# Designing a minibinder against bacterial cytidine deaminase

The target is a bacterial cytidine deaminase, an enzyme that converts cytidine to uridine. The site consists mostly of loops, with contributions from helices and strands.

Target sequence: MKQEISTEIKQDLVKQALAARKFAYVPYSKFRVGAAVLAKNGAIYTGCNIENAAYTPTNCAERTAVFKAVSEGITEFDAIAVCGGPGEAEPEDFCTPCGVCRQVLREFVDPNEFLVLLCKGDGSWKEMTLEELLPMGFGKENL

Starting binder, 81 residues with two helices: GLSRRERLRRLRLRIRDELRSLRKMLAYYQNRLKEVEAEMAAAGHASPEDQAQAAYLRAMIAETQMMIEALERMMQEVNNQ

Folding the sequences together gives this model.
Amino acid sequence: MKQEISTEIKQDLVKQALAARKFAYVPYSKFRVGAAVLAKNGAIYTGCNIENAAYTPTNCAERTAVFKAVSEGITEFDAIAVCGGPGEAEPEDFCTPCGVCRQVLREFVDPNEFLVLLCKGDGSWKEMTLEELLPMGFGKENL
Amino acid sequence: GLSRRERLRRLRLRIRDELRSLRKMLAYYQNRLKEVEAEMAAAGHASPEDQAQAAYLRAMIAETQMMIEALERMMQEVNNQ
């Protein structure tokens, strides 16, 4: 079976997303999200959500990770792991990326090939492509 | 490839899973807001921190509800196919 990303790399992405979550700046919601994005060159960039009192300037974990990479000239990505949940406890449920983050990812990747790992605190995950992760701008053309 | 019926079935399942996640998030934000409002009532005033937390949570609730409503409309469209 041809798999471009090994299970070991997926496990590492999940581990790094969980670790990054611990740094979230979330004084308003207390909902901590972490992300780890795999660049095509094999590098991994992490991010956490960074809330702002005005709400709209809030930066999600996924954007933080991707923009760190882009700020270093890396614009091609193969996968991202995302985890999130309330408080300090390990996440018990999957956390889905917000619509803005999905749109930001679509700028850099082929949504039919880019892999999204939704992960939990026990290290388990479920996989889907970015295309399978429904766009917030759903319309009749999506049927 | 997949038939239209199978694509619609998979879409319905994905919408359902996403709705479950968003409804849990909504419930969390709503409960957090109630806690912050109770603290303000007990103190008899709203600290700058309480005001910021409440305002942020209200914006998050509104955004989460809008996402839920969009997915509910999508589910209705899928079910009408």
């Amino acid at each position: 079976m041809k798999q471009e990303i090994s299970t070991e790399i997926k496990q590492d992405l999940v581990k790094q997303a969980l670790a990054a979550r611990k740094f979230a700046y979330v004084p308003y919601s207390k909902f901590r999200v972490g992300a780890a994005v795999l660049a095509k060159n094999g590098a991994i960039y992490t991010g956490c959500n960074i809330e702002n009192a005005a709400y709209t300037p809030t930066n999600c974990a996924e954007r933080t990770a991707v923009f760190k990479a882009v700020s270093e000239g890396i614009t091609e990505f193969d996968a991202i792991a995302v985890c999130g949940g309330p408080g300090e406890a390990e996440p018990e449920d999957f956390c889905t990326p917000c619509g803005v983050c999905r749109q930001v990812l679509r700028e850099f990747v082929d949504p039919n090939e880019f892999l999204v790992l939704l992960c939990k605190g026990d290290g388990s995950w479920k996989e889907m492509t970015l295309e399978e992760l429904l766009p917030m701008g759903f319309g009749k053309e999506n049927l | 490839g997949l038939s239209r019926r199978e694509r619609l079935r998979r879409l319905r399942l994905r919408i359902r899973d996403e709705l479950r996640s968003l409804r849990k998030m909504l419930a969390y934000y709503q409960n957090r807001l109630k806690e912050v409002e109770a603290e303000m009532a007990a103190a008899g005033h709203a600290s700058p921190e309480d005001q910021a937390q409440a305002a942020y949570l209200r914006a998050m609730i509104a955004e989460t509800q809008m996402m839920i409503e969009a997915l509910e409309r999508m589910m209705q469209e899928v079910n009408n196919q």

All structures and outcomes here are computed, not measured. Each step modifies the best design so far and is compared with it. Residues are the binder's unless marked as the target's.

## Step 1

The starting binder has no reliable pose, so its contacts are unknown. Are Leu11Phe (helix 1) and Leu57Lys (helix 2) harmful or helpful?

Harmful, the prediction suggests. The pose remains uncertain, leaving no contacts to explain why.

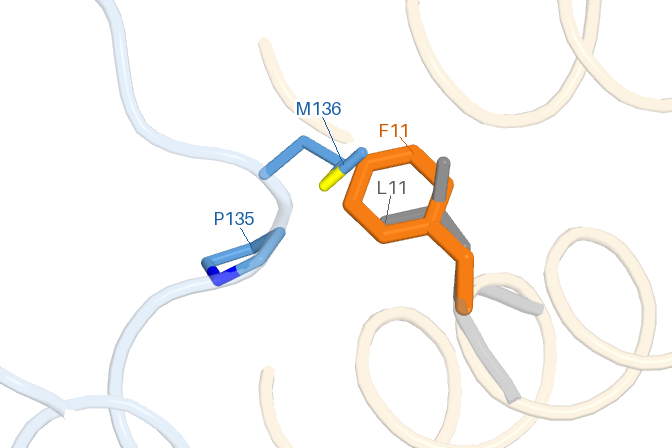
Leu11Phe near target Pro135 and Met136, with the old binder overlaid on the new pose (old side chain gray, new orange, target blue). Only one of the repeated predictions is pictured each time, with dashes for its possible hydrogen bonds; the description keeps to bonds found in a majority of the models.

## Step 2

Met60 and Glu77, in helix 2, have no known partners. Would you expect Met60Glu with Glu77Asp to help the binder engage the target?

No, they should hinder engagement. Again, no trustworthy pose offers a reason.

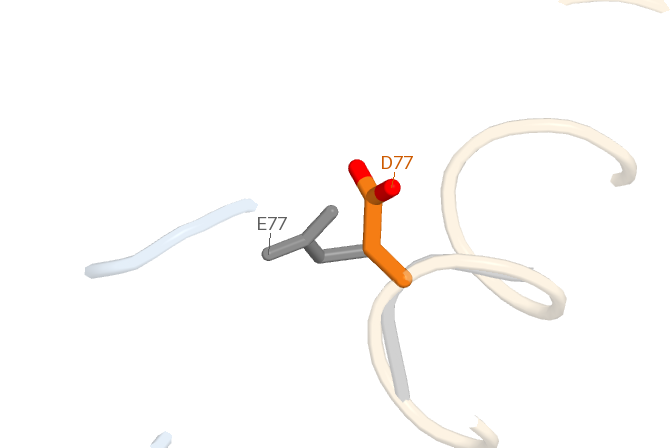
Glu77Asp, overlaid on the new pose, with no target residue close enough to draw.

## Step 3

Glu63 and Val78, also in helix 2, are likewise unplaced. Do Glu63Lys and Val78Lys impair binding?

No, predicted binding is about unchanged. Lys63 rests against target Tyr55, while Lys78 finds no consistent partner. Neither is kept.

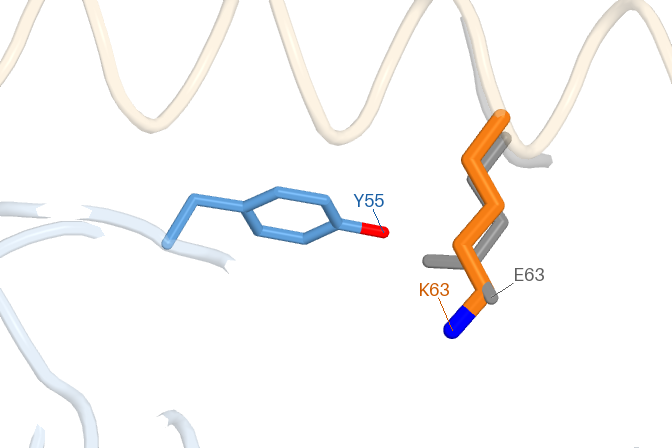
Glu63Lys beside target Tyr55.

## Step 4

Arg32 (helix 1) and Gln53 (helix 2) have no established contacts. Do Arg32Val and Gln53Tyr harm or help?

They are predicted to harm. The pose stays unresolved, and so does the cause.

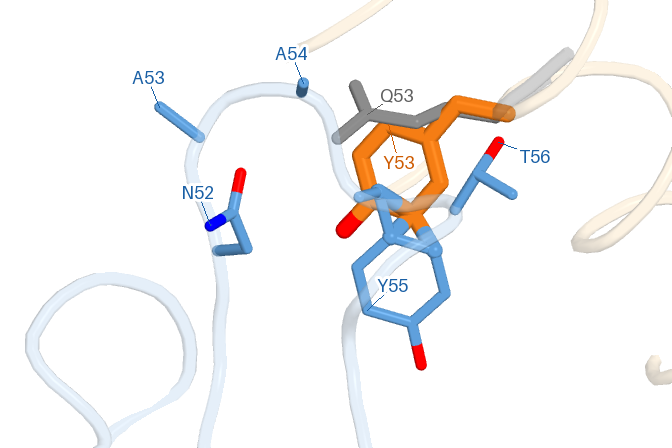
Gln53Tyr, overlaid on the new pose, near target Asn52, Ala53 and Tyr55.

## Step 5

Glu18, in helix 1, is also unplaced. Should Glu18Gln help engagement?

Yes, it should, and it is kept. A credible pose appears, with Gln18 hydrogen-bonding to target Arg102 and the target's Leu133 backbone, and lying against target Leu134. An amide both donates and accepts hydrogen bonds, which probably suits this partly greasy spot better than a charged carboxylate.

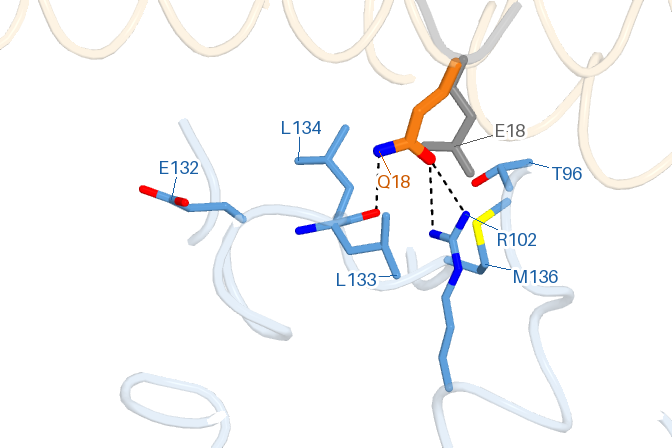
Glu18Gln among target Arg102, Leu133 and Leu134.

## Step 6

Ser21 (helix 1) hydrogen-bonds to the target's Phe94 backbone, and Ala52 (helix 2) touches target Tyr28. Do Ser21Asn and Ala52Gln impair binding?

Yes, predicted binding is impaired, and the pose becomes uncertain again. Either larger side chain may crowd a close fit.

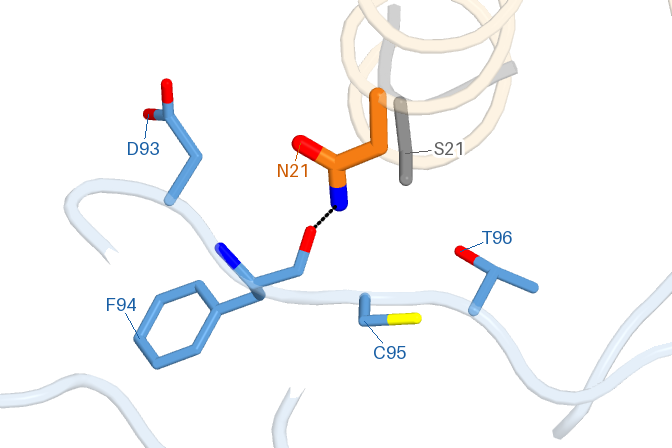
Ser21Asn near target Asp93, Phe94 and Cys95.

## Step 7

Arg32 only grazes target Tyr28, Ser29 and Lys30, and Ala70 (helix 2) grazes target Met136. Are Arg32Asp and Ala70Val harmful or helpful?

Very harmful, by prediction, and no dependable pose remains. Both residues are poor helix formers, which might contribute, but the earlier faint contacts explain little.

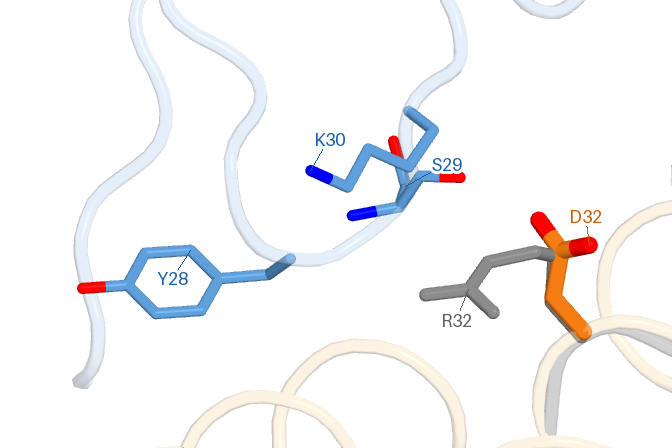
Arg32Asp, overlaid on the earlier pose, near target Tyr28, Ser29 and Lys30.

## Step 8

Arg32 skims that same loop, while Ala59 (helix 2) meets target Tyr55. Would you expect Arg32Tyr with Ala59Val to help?

Yes, they should, and both are kept. Tyr32 settles against target Ser29 and Lys30, and Val59 retains target Tyr55. Ala70 and Met74 gain target Pro135 and Leu134 respectively, although Tyr28 and Tyr56 give up some contact. Added packing surface plausibly helps, but neither replacement can take sole credit.

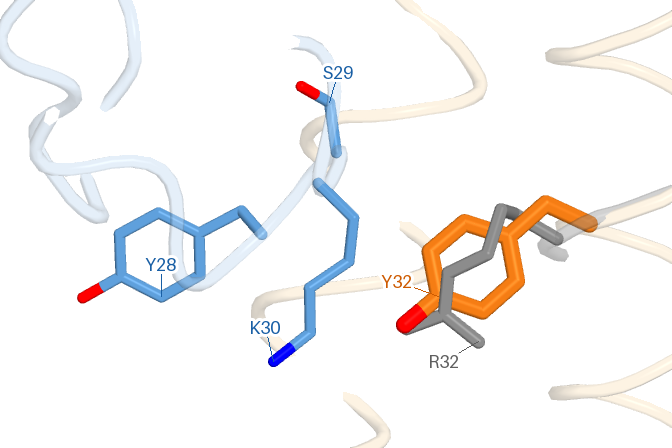
Arg32Tyr beside target Tyr28, Ser29 and Lys30.

## Step 9

Ala52 sits against target Tyr28, and Met60 against target Tyr55. Do Ala52Trp and Met60Val impair binding?

Yes, modelled binding suffers. Both keep their partners, and Trp52 adds target Ala53. However, hydrogen bonds rearrange at Gln18 and Tyr56, and distant Leu8 loses target Leu143. The bulky tryptophan may be shifting the binder.

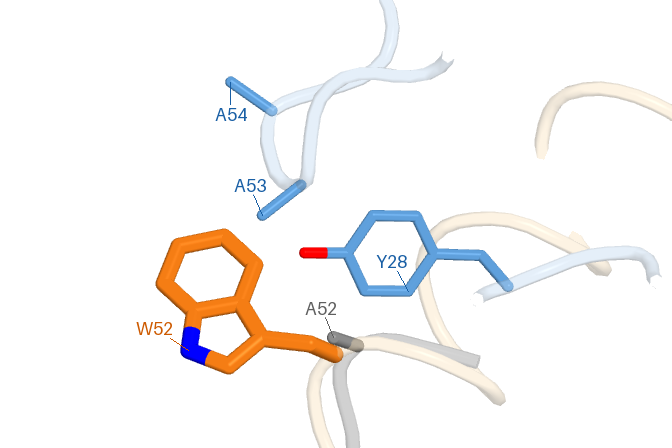
Ala52Trp beside target Tyr28 and Ala53.

## Step 10

Tyr56 (helix 2) nestles among target Tyr28, Ser29, Glu51 and Tyr55, and hydrogen-bonds to target Thr58. Terminal Gln81 touches target Leu143. Do Tyr56Lys and Gln81Leu harm or help?

They harm, according to the prediction. Leu81 keeps its partner, but Lys56 retains only target Tyr28 and the hydrogen bond, and Met60 loses target Tyr55. A slender lysine probably cannot fill the ring's space.

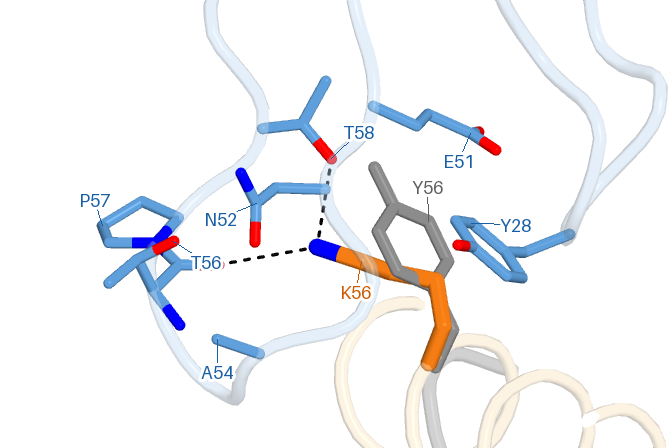
Tyr56Lys among target Tyr28, Glu51 and Thr58.

## Step 11

Arg14 (helix 1) lies against target Glu132, and Met74 (helix 2) against target Leu134, Pro135 and Phe138. Should Arg14Ile with Met74Ala help engagement?

Yes, they should, and both carry forward. Ile14 contacts target Met128 and Glu132, while Ala74 keeps only target Phe138. Arg10 gains a salt bridge to target Glu132 and a hydrogen bond to the target's Glu127 backbone. This hydrophobic and polar grip may outweigh lost contacts with target Leu134, though the replacements' separate effects are unknown.

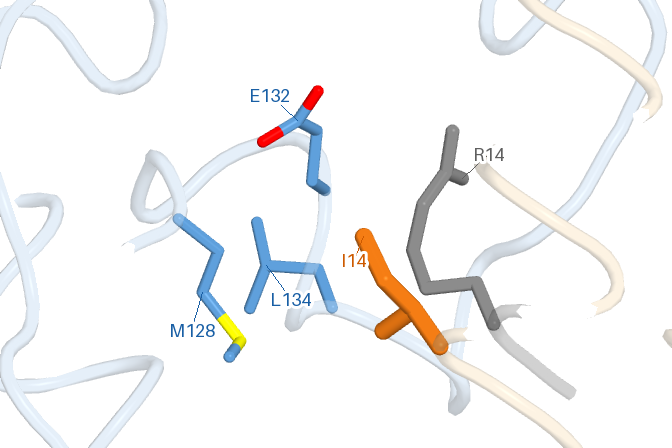
Arg14Ile near target Met128, Glu132 and Leu134.

## Step 12

Arg10 (helix 1) holds target Glu127 and Glu132, and Val59 touches target Tyr55. Do Arg10Lys and Val59Ile impair binding?

No, predicted binding is left intact. Lys10 loses the backbone hydrogen bond but preserves the salt bridge, and Ile59 still meets target Tyr55. Similar chemistry seems sufficient, but with no clear gain, neither is adopted.

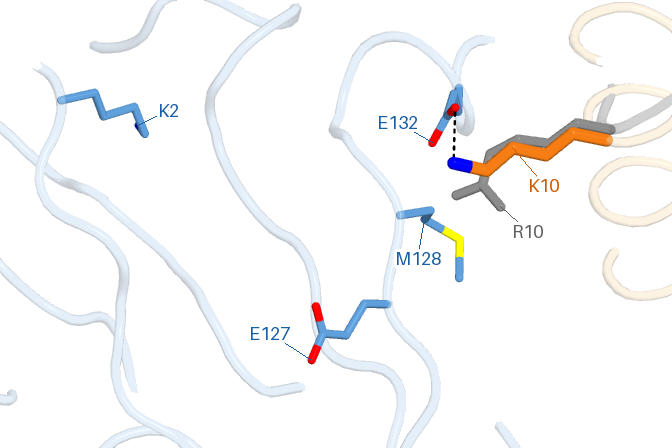
Arg10Lys near target Glu127 and Glu132.

## Step 13

Tyr29 (helix 1) contacts target Phe31, and Tyr56 occupies its pocket, bonded to target Thr58. Are Tyr29Phe and Tyr56Phe harmful or helpful?

Helpful, the prediction says, and both stay. Each ring keeps its packing partners, Phe56 adds target Asn52, and Ile15 gains target Leu134. The bond to target Thr58 disappears, suggesting that the rings matter more than their hydroxyls, which can be costly to bury.

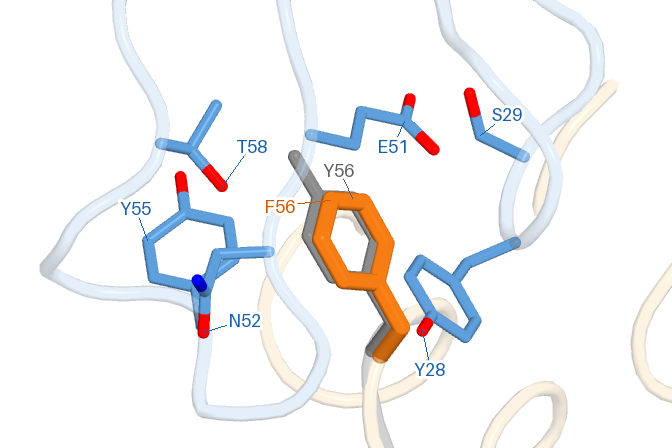
Tyr56Phe among target Tyr28, Asn52, Tyr55 and Thr58.

## Step 14

Gln18 now hydrogen-bonds to target Thr96 and Arg102 and touches target Leu133, while Ala74 meets target Phe138. Would you expect Gln18Glu with Ala74Met to help?

No, they should greatly hinder engagement. Glu18 forms a salt bridge with target Arg102 but loses its other partners. Met74 adds target Leu134, while Arg10 and Ile14 lose contacts. Step 5 makes glutamate the likelier culprit: a salt bridge need not repay the cost of burying charge.

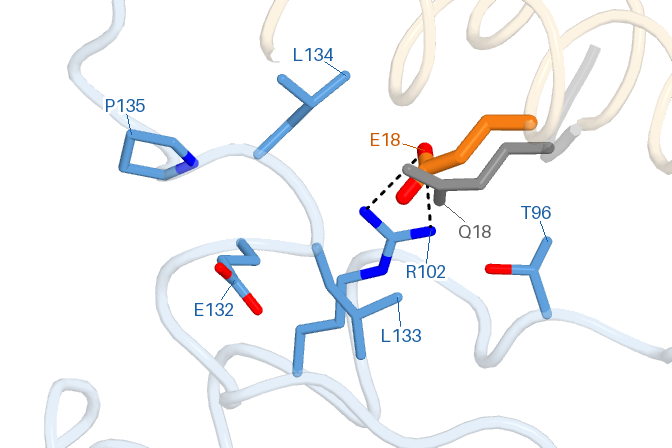
Gln18Glu among target Thr96, Arg102 and Leu133.

## Step 15

In helix 1, Ser21 bonds to the target's Phe94 backbone, and Leu22 leans on target Thr96. Do Ser21Tyr and Leu22His impair binding?

Yes, predicted binding weakens. Tyr21 trades the hydrogen bond for packing against target Phe31, Phe94 and Cys95. His22 hardly reaches target Thr96, and Gln18 loses its bond there. The larger ring may push the helix off this loop.

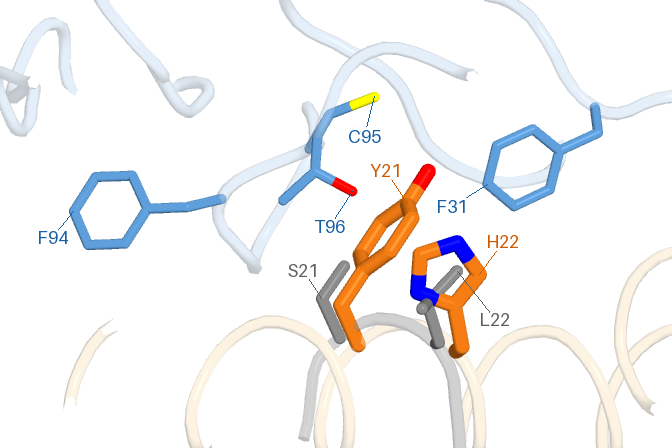
Ser21Tyr and Leu22His near target Phe31, Phe94, Cys95 and Thr96.

## Step 16

Tyr28 (helix 1) hydrogen-bonds to the target's Ser29 backbone and lies against target Phe31 and Pro86. Does Tyr28His harm or help?

It is predicted to harm. His28 keeps the same partners, so local contacts do not explain the result, though Ile15 and Ala74 lose packing elsewhere. A smaller, more polar ring may cover this hydrophobic patch less well.

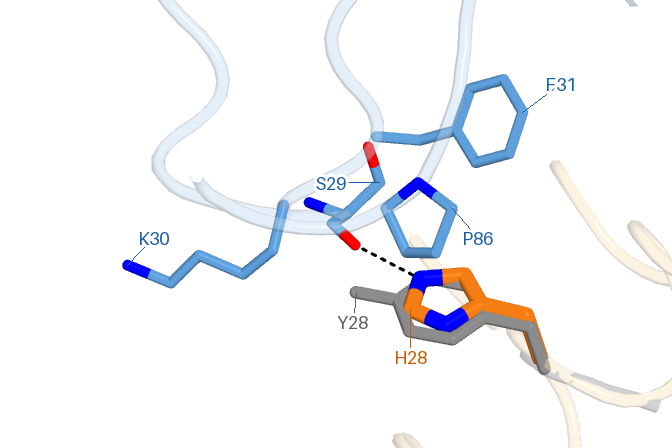
Tyr28His beside target Ser29, Phe31 and Pro86.

## Step 17

Ala52 touches target Tyr28, and Phe56 contacts target Tyr28, Ser29, Glu51, Asn52 and Tyr55. Should Ala52Pro with Phe56Leu help engagement?

No, they should hinder it. Pro52 merely brushes target Ala53, and Leu56 keeps only the target's tyrosines, although Met60 picks up target Ser29 and Glu51. Leucine probably underfills the pocket, and proline may disturb the helix.

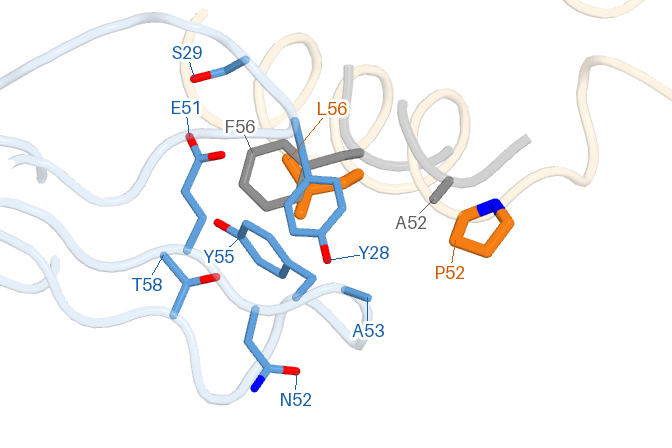
Phe56Leu and Ala52Pro near target Tyr28, Ala53 and Tyr55.

## Step 18

Ile14 contacts target Met128 and Glu132, while Gln18 links target Thr96, Arg102 and Leu133. Do Ile14Val and Gln18Tyr impair binding?

Yes, predicted binding falls sharply. Val14 scarcely reaches target Glu132. Tyr18 still bonds to target Arg102 but only rests against target Thr96, and Arg10, Ile15 and Leu22 lose contacts. Valine may be too short and tyrosine too bulky.

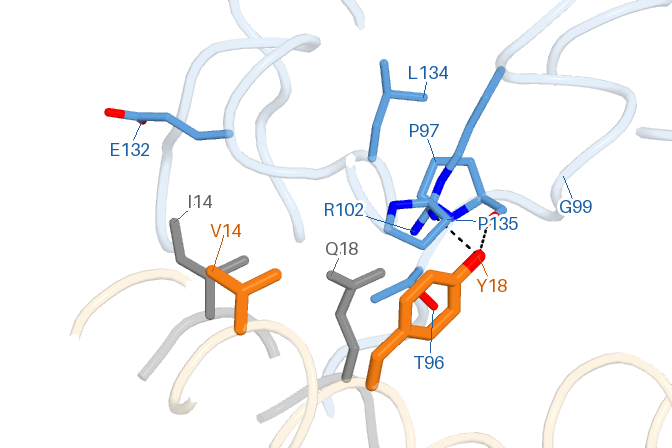
Gln18Tyr and Ile14Val near target Thr96, Arg102 and Glu132.

## Step 19

Met25 (helix 1) touches target Phe31, and Tyr28 engages target Ser29, Phe31 and Pro86. Are Met25Lys and Tyr28Val harmful or helpful?

Harmful, the prediction indicates. Lys25 still meets target Phe31, but Val28 keeps only target Pro86. Losing the ring and its hydrogen bond, or placing charge beside a hydrophobic patch, could be responsible.

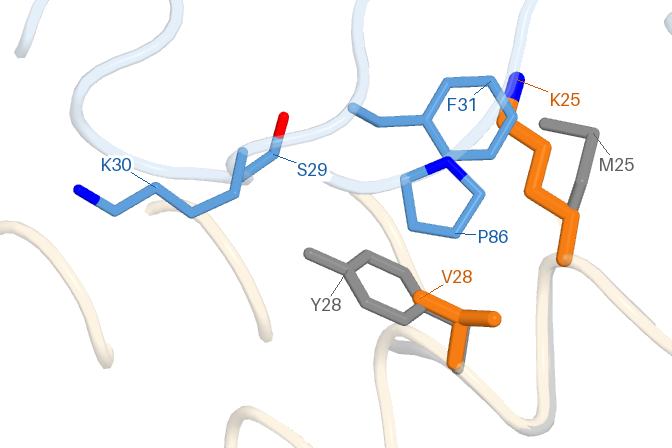
Tyr28Val and Met25Lys near target Ser29, Phe31 and Pro86.

## What this target wants

The best design comes from step 13. It carries Arg14Ile, Glu18Gln, Tyr29Phe, Arg32Tyr, Tyr56Phe, Ala59Val and Met74Ala, and its predicted interface is confident and far better than the start's.

Final binder: GLSRRERLRRLRLIIRDQLRSLRKMLAYFQNYLKEVEAEMAAAGHASPEDQAQAAFLRVMIAETQMMIEALERAMQEVNNQ

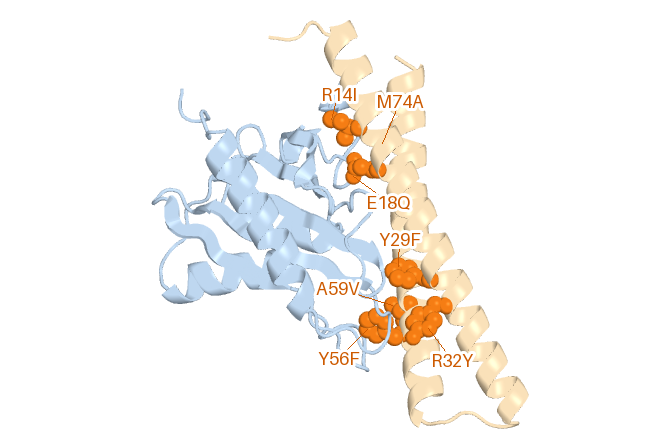
The final complex, with the target pale blue, the binder pale orange and changed side chains as orange spheres.

On helix 1, the predictions favor neutral Gln18 between target Thr96 and Arg102, and a tyrosine at 28 against target Phe31 and Pro86. These preferences were tested singly; the others rest on paired replacements. They include Ile14 against target Met128, small Ser21 at the target's Phe94 backbone, and rings at 29 and 32 along the target's Ser29–Phe31 loop. Either arginine or lysine at 10 can pair with target Glu132. Asp17 and Lys24, never varied, form modelled salt bridges with target Lys126 and Asp93.

On helix 2, the predictions favor Phe56 among target Tyr28, Glu51 and Tyr55, with alanine at 52 and hydrophobic residues at 59 and 60. Ala74, Glu77 and Val78 meet target Phe138.

The predictions argue against glutamate or tyrosine at 18, larger residues at 21 and 52, aspartate at 32, and smaller or non-aromatic residues at 28 and 56.